Substitutions in a minibinder against a Micrococcales polyketide cyclase

The target was a polyketide cyclase from Micrococcales, or possibly one domain of it: MSETRHVTTIIDRPAAEVYDFVRDPQNLPRWAAGLGGTDVQHEVEQWSMNTPMGRVLISFVPENPYGVLDHSVTLPTGESTLNPMRVISVDDQRSEVIFSLRRAAMSEDEFEADAEAVAEDLAELTEILEKH

The starting design was a helical minibinder of 72 residues: SEQAEVLKLMGKMGFRVMMRDFRKLSRKPGFSEEAFKIAEGYVEEFGKANNEKKVEEAREILEKFKEFVRSQ

This is the structural model for those sequences.
């Protein structure tokens, strides 16, 4: 029925290293466009940050040994959406990051634009981590 | 409702696309603070339209934003 797309990148670093980097909200501004631009603050059970669209709230699922990086983003409108995200091991030196998108009611062009924006974020993540 | 779900998805997708384009704009040779301010204006208008549940207006604003960034 509704199309799902898994946007992925292979990163030449161990999964644990990728996991620790991604789940730390203070790293988000380095790779996730628009997040944490000028002010990243730790609040109870969530983080907030300034963006050109206003203040955004981000909450990761609890720390876990399964590579689950699911997080909710709450926009200034108060609407909250879940971004399903995983890091899985390819081998001892390589991992794969998976970011899942649902098309739902989006047009084909809107869905493709969303997927392209995610792919660019994952490319930034890969570049940063492979220089680390 | 269906309209509420469309609005939620528009907000999510619009935010991600606009932030990606902000990053592209800030990295362009000849980047201008004036262009950045114009782009910020579109983002603000998009957020307002989305807040007021004006889906088609939000779509129009998003398209104008993308066209502006392309012209830079």
């Amino acid at each position: 029925m509704s199309e799902t797309r898994h946007v992925t990148t292979i990163i030449d670093r161990p999964a644990a290293e990728v996991y620790d980097f991604v789940r730390d909200p203070q790293n988000l501004p380095r790779w996730a466009a628009g997040l944490g631009g000028t002010d990243v603050q730790h609040e109870v059970e969530q983080w907030s940050m300034n963006t050109p669209m206003g203040r955004v709230l981000i909450s990761f699922v609890p720390e876990n040994p399964y590579g689950v990086l699911d997080h909710s983003v709450t926009l200034p409108t108060g609407e909250s959406t879940l971004n399903p995200m995983r890091v899985i091991s390819v081998d001892d030196q390589r991992s794969e990051v998976i970011f899942s998108l649902r098309r739902a009611a989006m047009s084909e062009d809107e869905f493709e634009a969303d997927a392209e924006a995610v792919a660019e974020d994952l490319a930034e993540l890969t570049e940063i981590l492979e220089k680390h | 409702s269906e309209q509420a779900e469309v609005l939620k998805l528009m907000g999510k997708m619009g935010f991600r696309v606009m932030m990606r384009d902000f990053r592209k704009l800030s990295r362009k040779p000849g980047f201008s603070e004036e262009a950045f301010k114009i782009a910020e204006g579109y983002v603000e208008e998009f957020g307002k339209a989305n807040n007021e549940k004006k889906v088609e207006e939000a779509r129009e604003i998003l398209e104008k934003f993308k066209e502006f960034v392309r012209s830079q």

On one side of the site, the target's helices presented the acidic Glu110, Asp114, Glu120, Asp121 and Glu124. On the other, its strands and loops offered the nonpolar Pro52, Met53, Val56, Val73 and Leu75. The binder's first helix spanned both areas, while its second lay beside target Met53.

Every structure and binding outcome here was predicted by computation, and none was measured. Each variant was built on the best design so far, the incumbent, and compared with it. Substitutions always refer to the binder.

The first variant was Asn51Met, in the second helix, where the asparagine only grazed target Thr77. For this binder, the change was predicted to be binding-neutral. Methionine settled against Thr77, but this peripheral contact apparently added little, and the starting design remained the incumbent.

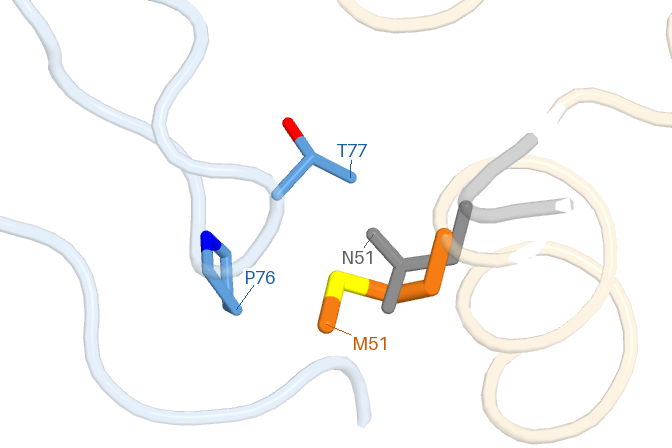
Asn51Met is shown with the old side chain in gray, the new one in orange, and target Pro76 and Thr77 in blue. Each close-up shows one of several predicted models, with close polar atoms joined by dashes; only those that persist from model to model count as bonds in the text.

Arg20Lys replaced a first-helix arginine that lay against target Ala117 and formed a salt bridge with Glu120. The resulting binder was a comparable predicted hit to the incumbent and was not kept. Lysine touched both residues but lost the bridge, suggesting that this pairing was dispensable, at least while a positive charge remained.

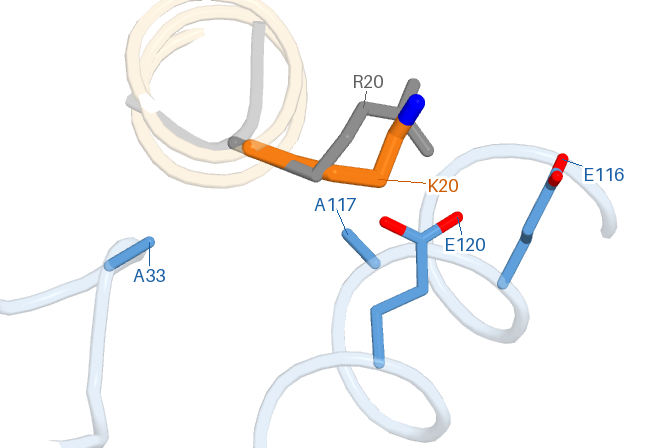
Arg20Lys is shown with target Ala33, Glu116, Ala117 and Glu120.

Met13Lys/Arg23Phe changed two first-helix residues. The methionine had touched target Met106, Glu110 and Asp114, while the arginine had hydrogen-bonded to the backbone of target Trp31 and paired with Asp121. The computed verdict was a large loss. No reliable bound arrangement emerged, so new contacts could not be read. Phenylalanine cannot make arginine's polar bonds, and lysine is harder to bury than methionine, so either could have been responsible.

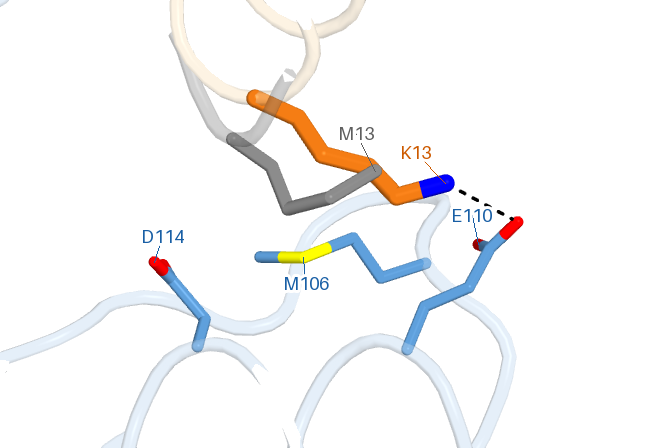
Met13Lys is shown with target Met106, Glu110 and Asp114.

Arg20His/Arg23Tyr replaced the arginines that paired with target Glu120 and Asp121. The combination was predicted to hinder binding, and again the binder could not be placed with confidence. Removing two positive charges opposite an acidic surface was a plausible cause, though their shares could not be separated.

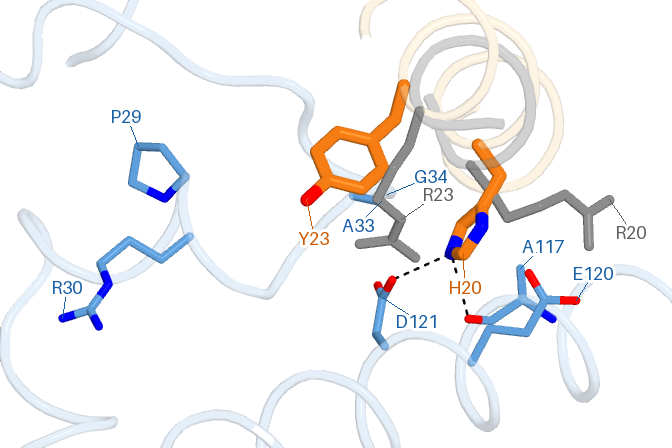
Arg20His/Arg23Tyr is shown with target residues including Ala33, Ala117, Glu120 and Asp121.

Leu9Ala/Lys12Phe lay earlier in the first helix, where the leucine had met target Ala104 and Ala105 and the lysine had rested on target Thr81. This binder was a stronger predicted hit than the incumbent and replaced it. Ala9 still touched target Ala105, while Phe12 spread across target Val73, Leu75, Glu79, Ser80 and Thr81. An aromatic ring covering nonpolar strand surface was the likely benefit, although neither substitution was tried alone.

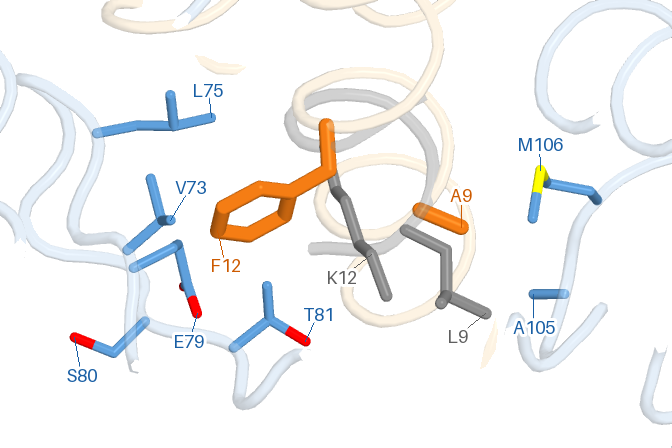
Leu9Ala/Lys12Phe is shown with target residues including Val73, Leu75, Thr81 and Ala105.

Val43Leu lengthened a second-helix side chain that already touched target Pro52 and Met53. The computed verdict was a gain, and the substitution was carried forward. Leucine kept the same partners, while binder Met18 and Met19 now reached target Met53 and binder Glu40 reached target Pro52. The extra carbon probably improved the fit of the two helices around this target loop.

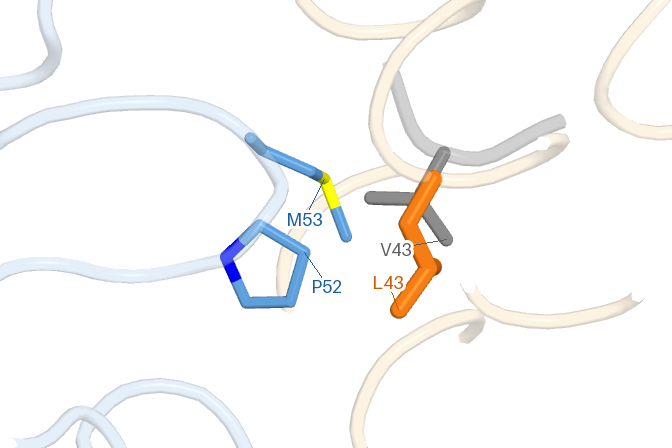
Val43Leu is shown with target Pro52 and Met53.

Phe15Ser/Arg20Gln exchanged a first-helix ring seated among target Gly34, Thr51, Met53, Val56 and Leu75, along with the arginine paired with target Glu120. The pair was predicted to hinder binding severely, and it yielded no trustworthy complex. Serine was probably too small and polar for that hydrophobic patch, though the lost charge may also have contributed.

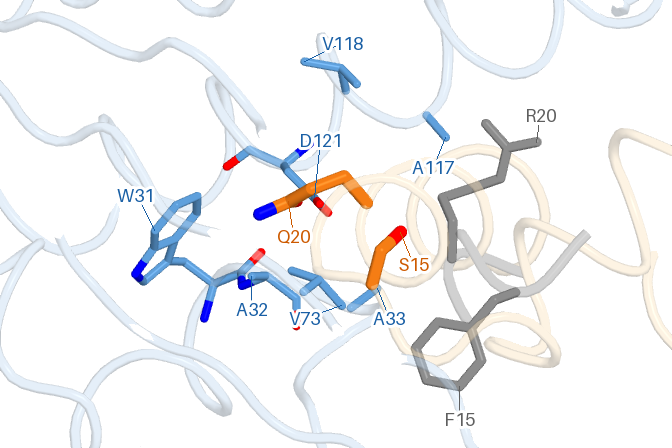
Phe15Ser/Arg20Gln is laid onto the earlier design's pose, with target residues including Trp31, Val73, Ala117 and Asp121.

Gly11Met/Val17Met enlarged two first-helix residues. The glycine had made only glancing contact with target Leu75, and the valine had sat against target Ala113. This binder was a weaker predicted hit than the incumbent. Met11 reached target Thr77 and Glu79, and Met17 kept Ala113, but other contacts shifted: binder Arg16 left target Ala117, for example, and binder Met19 traded target Ala33 for Thr51. The added bulk may have disturbed the seating of the helix.

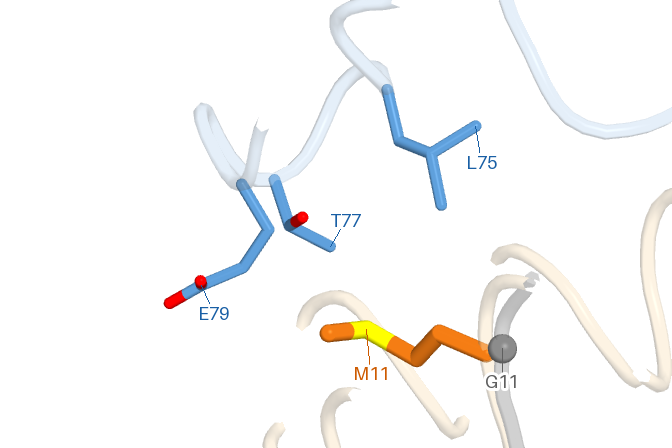
Gly11Met is shown with target Leu75, Thr77 and Glu79.

In Arg16Lys/Asn50Ile, the first-helix arginine had formed a salt bridge with target Asp114 and touched Ala117 and Val118, while the second-helix asparagine had brushed target Thr77. The computed verdict was a loss. Yet lysine preserved the bridge and the packing, and isoleucine lay against Thr77. Binder Met18 and Met19 slipped off target Met53, but the contacts did not clearly explain the result or implicate either substitution.

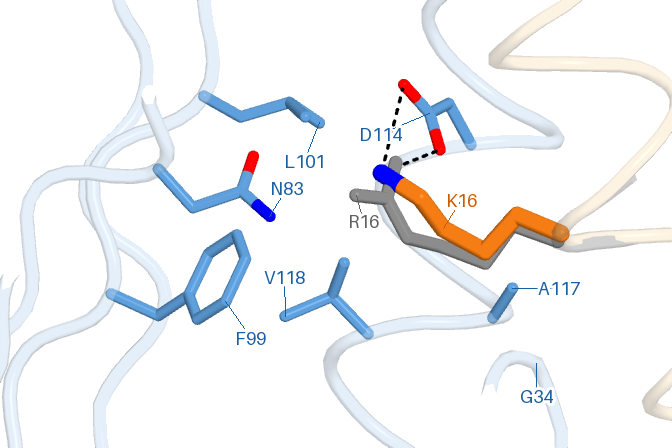
Arg16Lys is shown with target residues including Phe99, Asp114, Ala117 and Val118.

Phe12Asn/Phe46Tyr altered the ring covering target Val73, Leu75 and Glu79 through Thr81, plus a second-helix ring on target Met53. For this binder, the changes were predicted to hinder binding. Tyr46 still met target Met53, whereas Asn12 retained only target Thr81. Uncovering the strand surface was the likelier cause, since lysine had covered just as little, but a cost from tyrosine's hydroxyl could not be excluded.

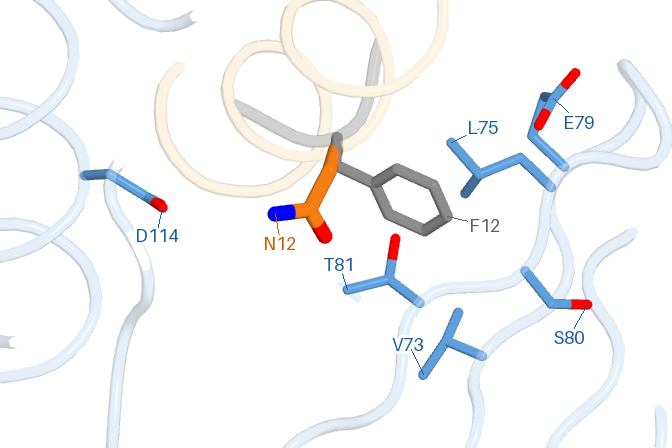
Phe12Asn is shown with target residues including Val73, Leu75, Glu79, Ser80 and Thr81.

Asn51Met was then tried on the current incumbent, whose asparagine skimmed target Pro76 and Thr77. The variant was a comparable predicted hit and was set aside. Methionine made fuller contact with both residues, which suggested that extra packing on this loop was worth little by itself.

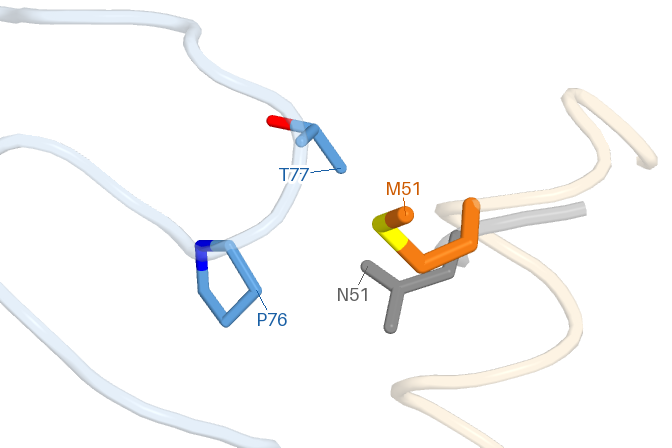
Asn51Met is shown beside target Pro76 and Thr77.

Phe15Gln/Arg16Val replaced the ring lying against target Met53, Val56 and Leu75 and the neighboring arginine paired with target Asp114. The computed verdict was a large loss, with no dependable placement of the binder. The substitutions presumably mismatched both halves of the site, offering a polar amide to the hydrophobic patch and a short nonpolar side chain to the acid.

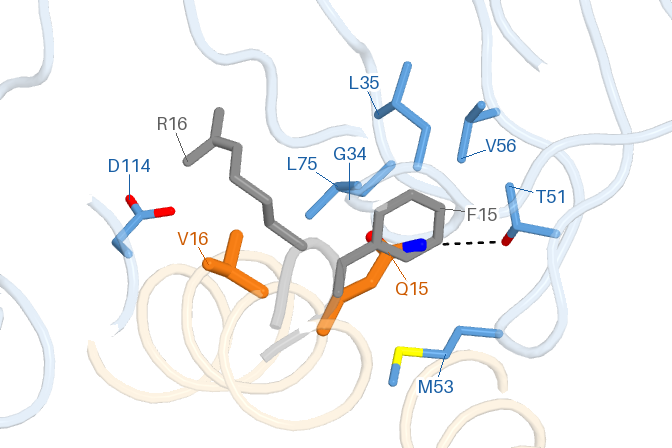
Phe15Gln/Arg16Val is shown with target residues including Met53, Val56, Leu75 and Asp114.

Ala9Ser added a hydroxyl to the small residue touching target Ala105. It was predicted to be binding-neutral, so alanine stayed. Serine kept the contact and added a hydrogen bond to the backbone of Ala105. Such a bond may only repay the cost of taking both partners away from water.

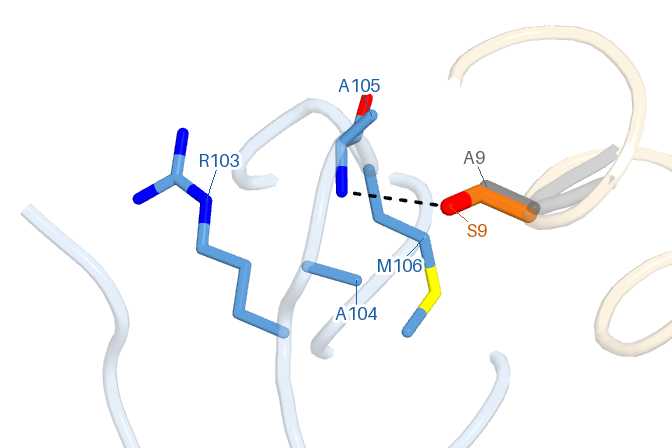
Ala9Ser is shown with target Arg103, Ala104, Ala105 and Met106.

Met18Val changed a first-helix residue that leaned on target Met53. This binder was a far weaker predicted hit than the incumbent. Valine still touched Met53, and some new contacts appeared elsewhere, but binder Lys8 lost its hydrogen bond to the backbone of target Ser80, and binder Ala9 and Phe12 left target Ala105 and Glu79, respectively. Valine branches close to the backbone and suits helices less well than methionine, so it may have shifted the whole helix.

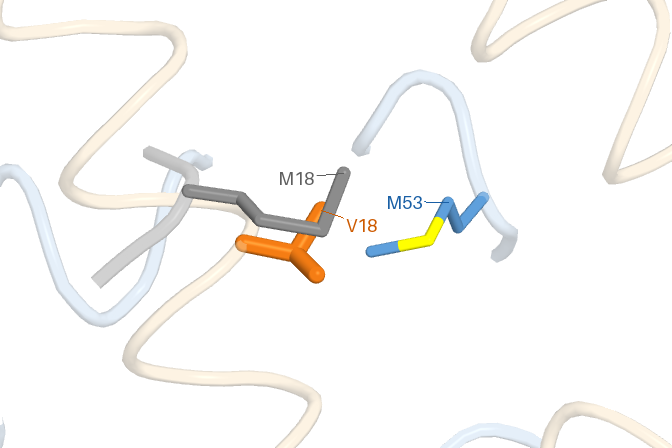
Met18Val is shown with target Met53.

Phe22Leu/Asn51Met involved two marginal contacts, a first-helix ring just reaching target Pro52 and the asparagine near target Pro76 and Thr77. The computed verdict was a gain, and both substitutions entered the incumbent. Leu22 hardly touched target Pro52, and Met51 rested on target Thr77. Binder Met19 gained target Gly36 and binder Asn50 gained target Met53, from which binder Met18 and Met19 withdrew. Since Asn51Met alone had been neutral on this background, Leu22 seemed to matter, either by itself or with Met51, though its own contacts did not show why.

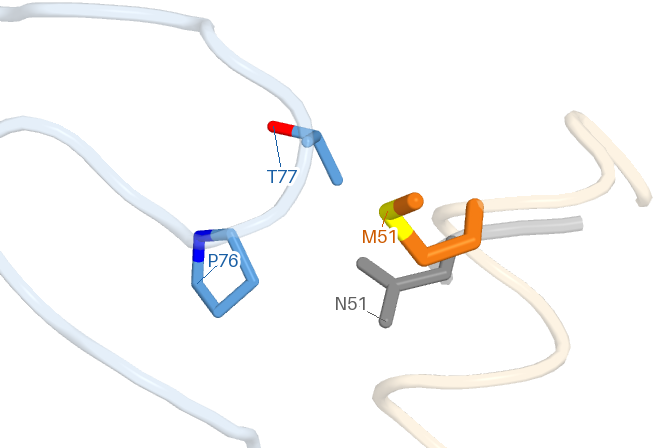
Asn51Met is shown with target Pro76 and Thr77.

Lys24Val/Leu43Val replaced a first-helix lysine paired with target Glu120 and the leucine on target Pro52 and Met53. The combination was predicted to hinder binding. Val24 lost the salt bridge and scarcely reached target Glu120, while Val43 kept both partners, and binder Met19 left target Gly36. Undoing the earlier improvement at position 43 probably contributed, so the separate value of the bridge remained uncertain.

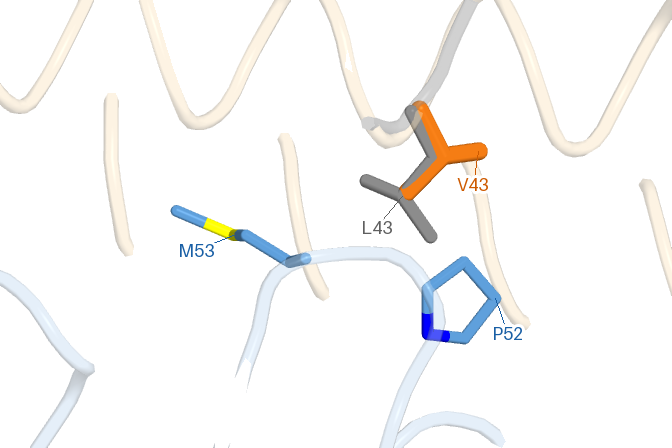
Leu43Val is shown with target Pro52 and Met53.

The best design overall carried Leu9Ala/Lys12Phe/Phe22Leu/Val43Leu/Asn51Met and ranked far above the start in predicted binding, with a confidently modelled interface: SEQAEVLKAMGFMGFRVMMRDLRKLSRKPGFSEEAFKIAEGYLEEFGKANMEKKVEEAREILEKFKEFVRSQ

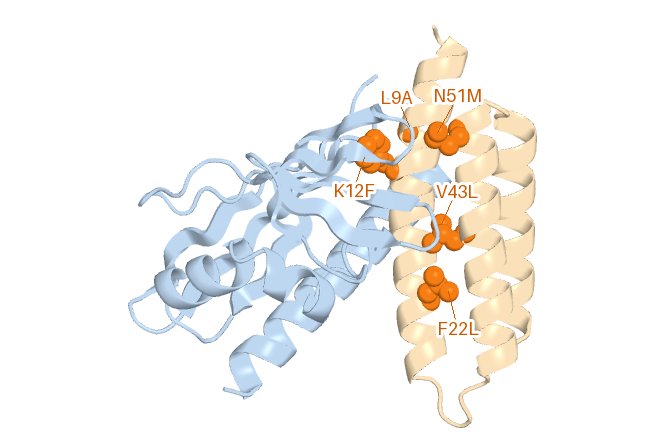
The final complex is shown with the target in pale blue, the binder in pale orange, and the side chains that differ from the start as orange spheres.

Against the nonpolar half of this target, the predictions favored large hydrophobic side chains. Binder Phe12 covered target Val73 and Leu75, and binder Phe15 sat among target Met53, Val56 and Leu75. Beside target Pro52 and Met53, single substitutions supported leucine over valine at binder position 43 and methionine over valine at 18. Alanine and serine served about equally at 9, and leucine was favored at 22 in the company of Met51.

Against the acidic half, the favored design kept positive charges, with binder Arg16 facing target Asp114, Arg23 facing Asp121, Arg20 and Lys24 facing Glu120, and Arg27 facing Glu124. Lysine was tolerated at position 20. The predictions argued against polar residues at 12 and 15, lysine at 13, extra bulk at 11 and 17, and replacing Arg16 or Arg23, although each of these cautions rested on paired substitutions. Overall, they favored a first helix that offered aromatic rings to the target's hydrophobic patch and long basic side chains to its acids.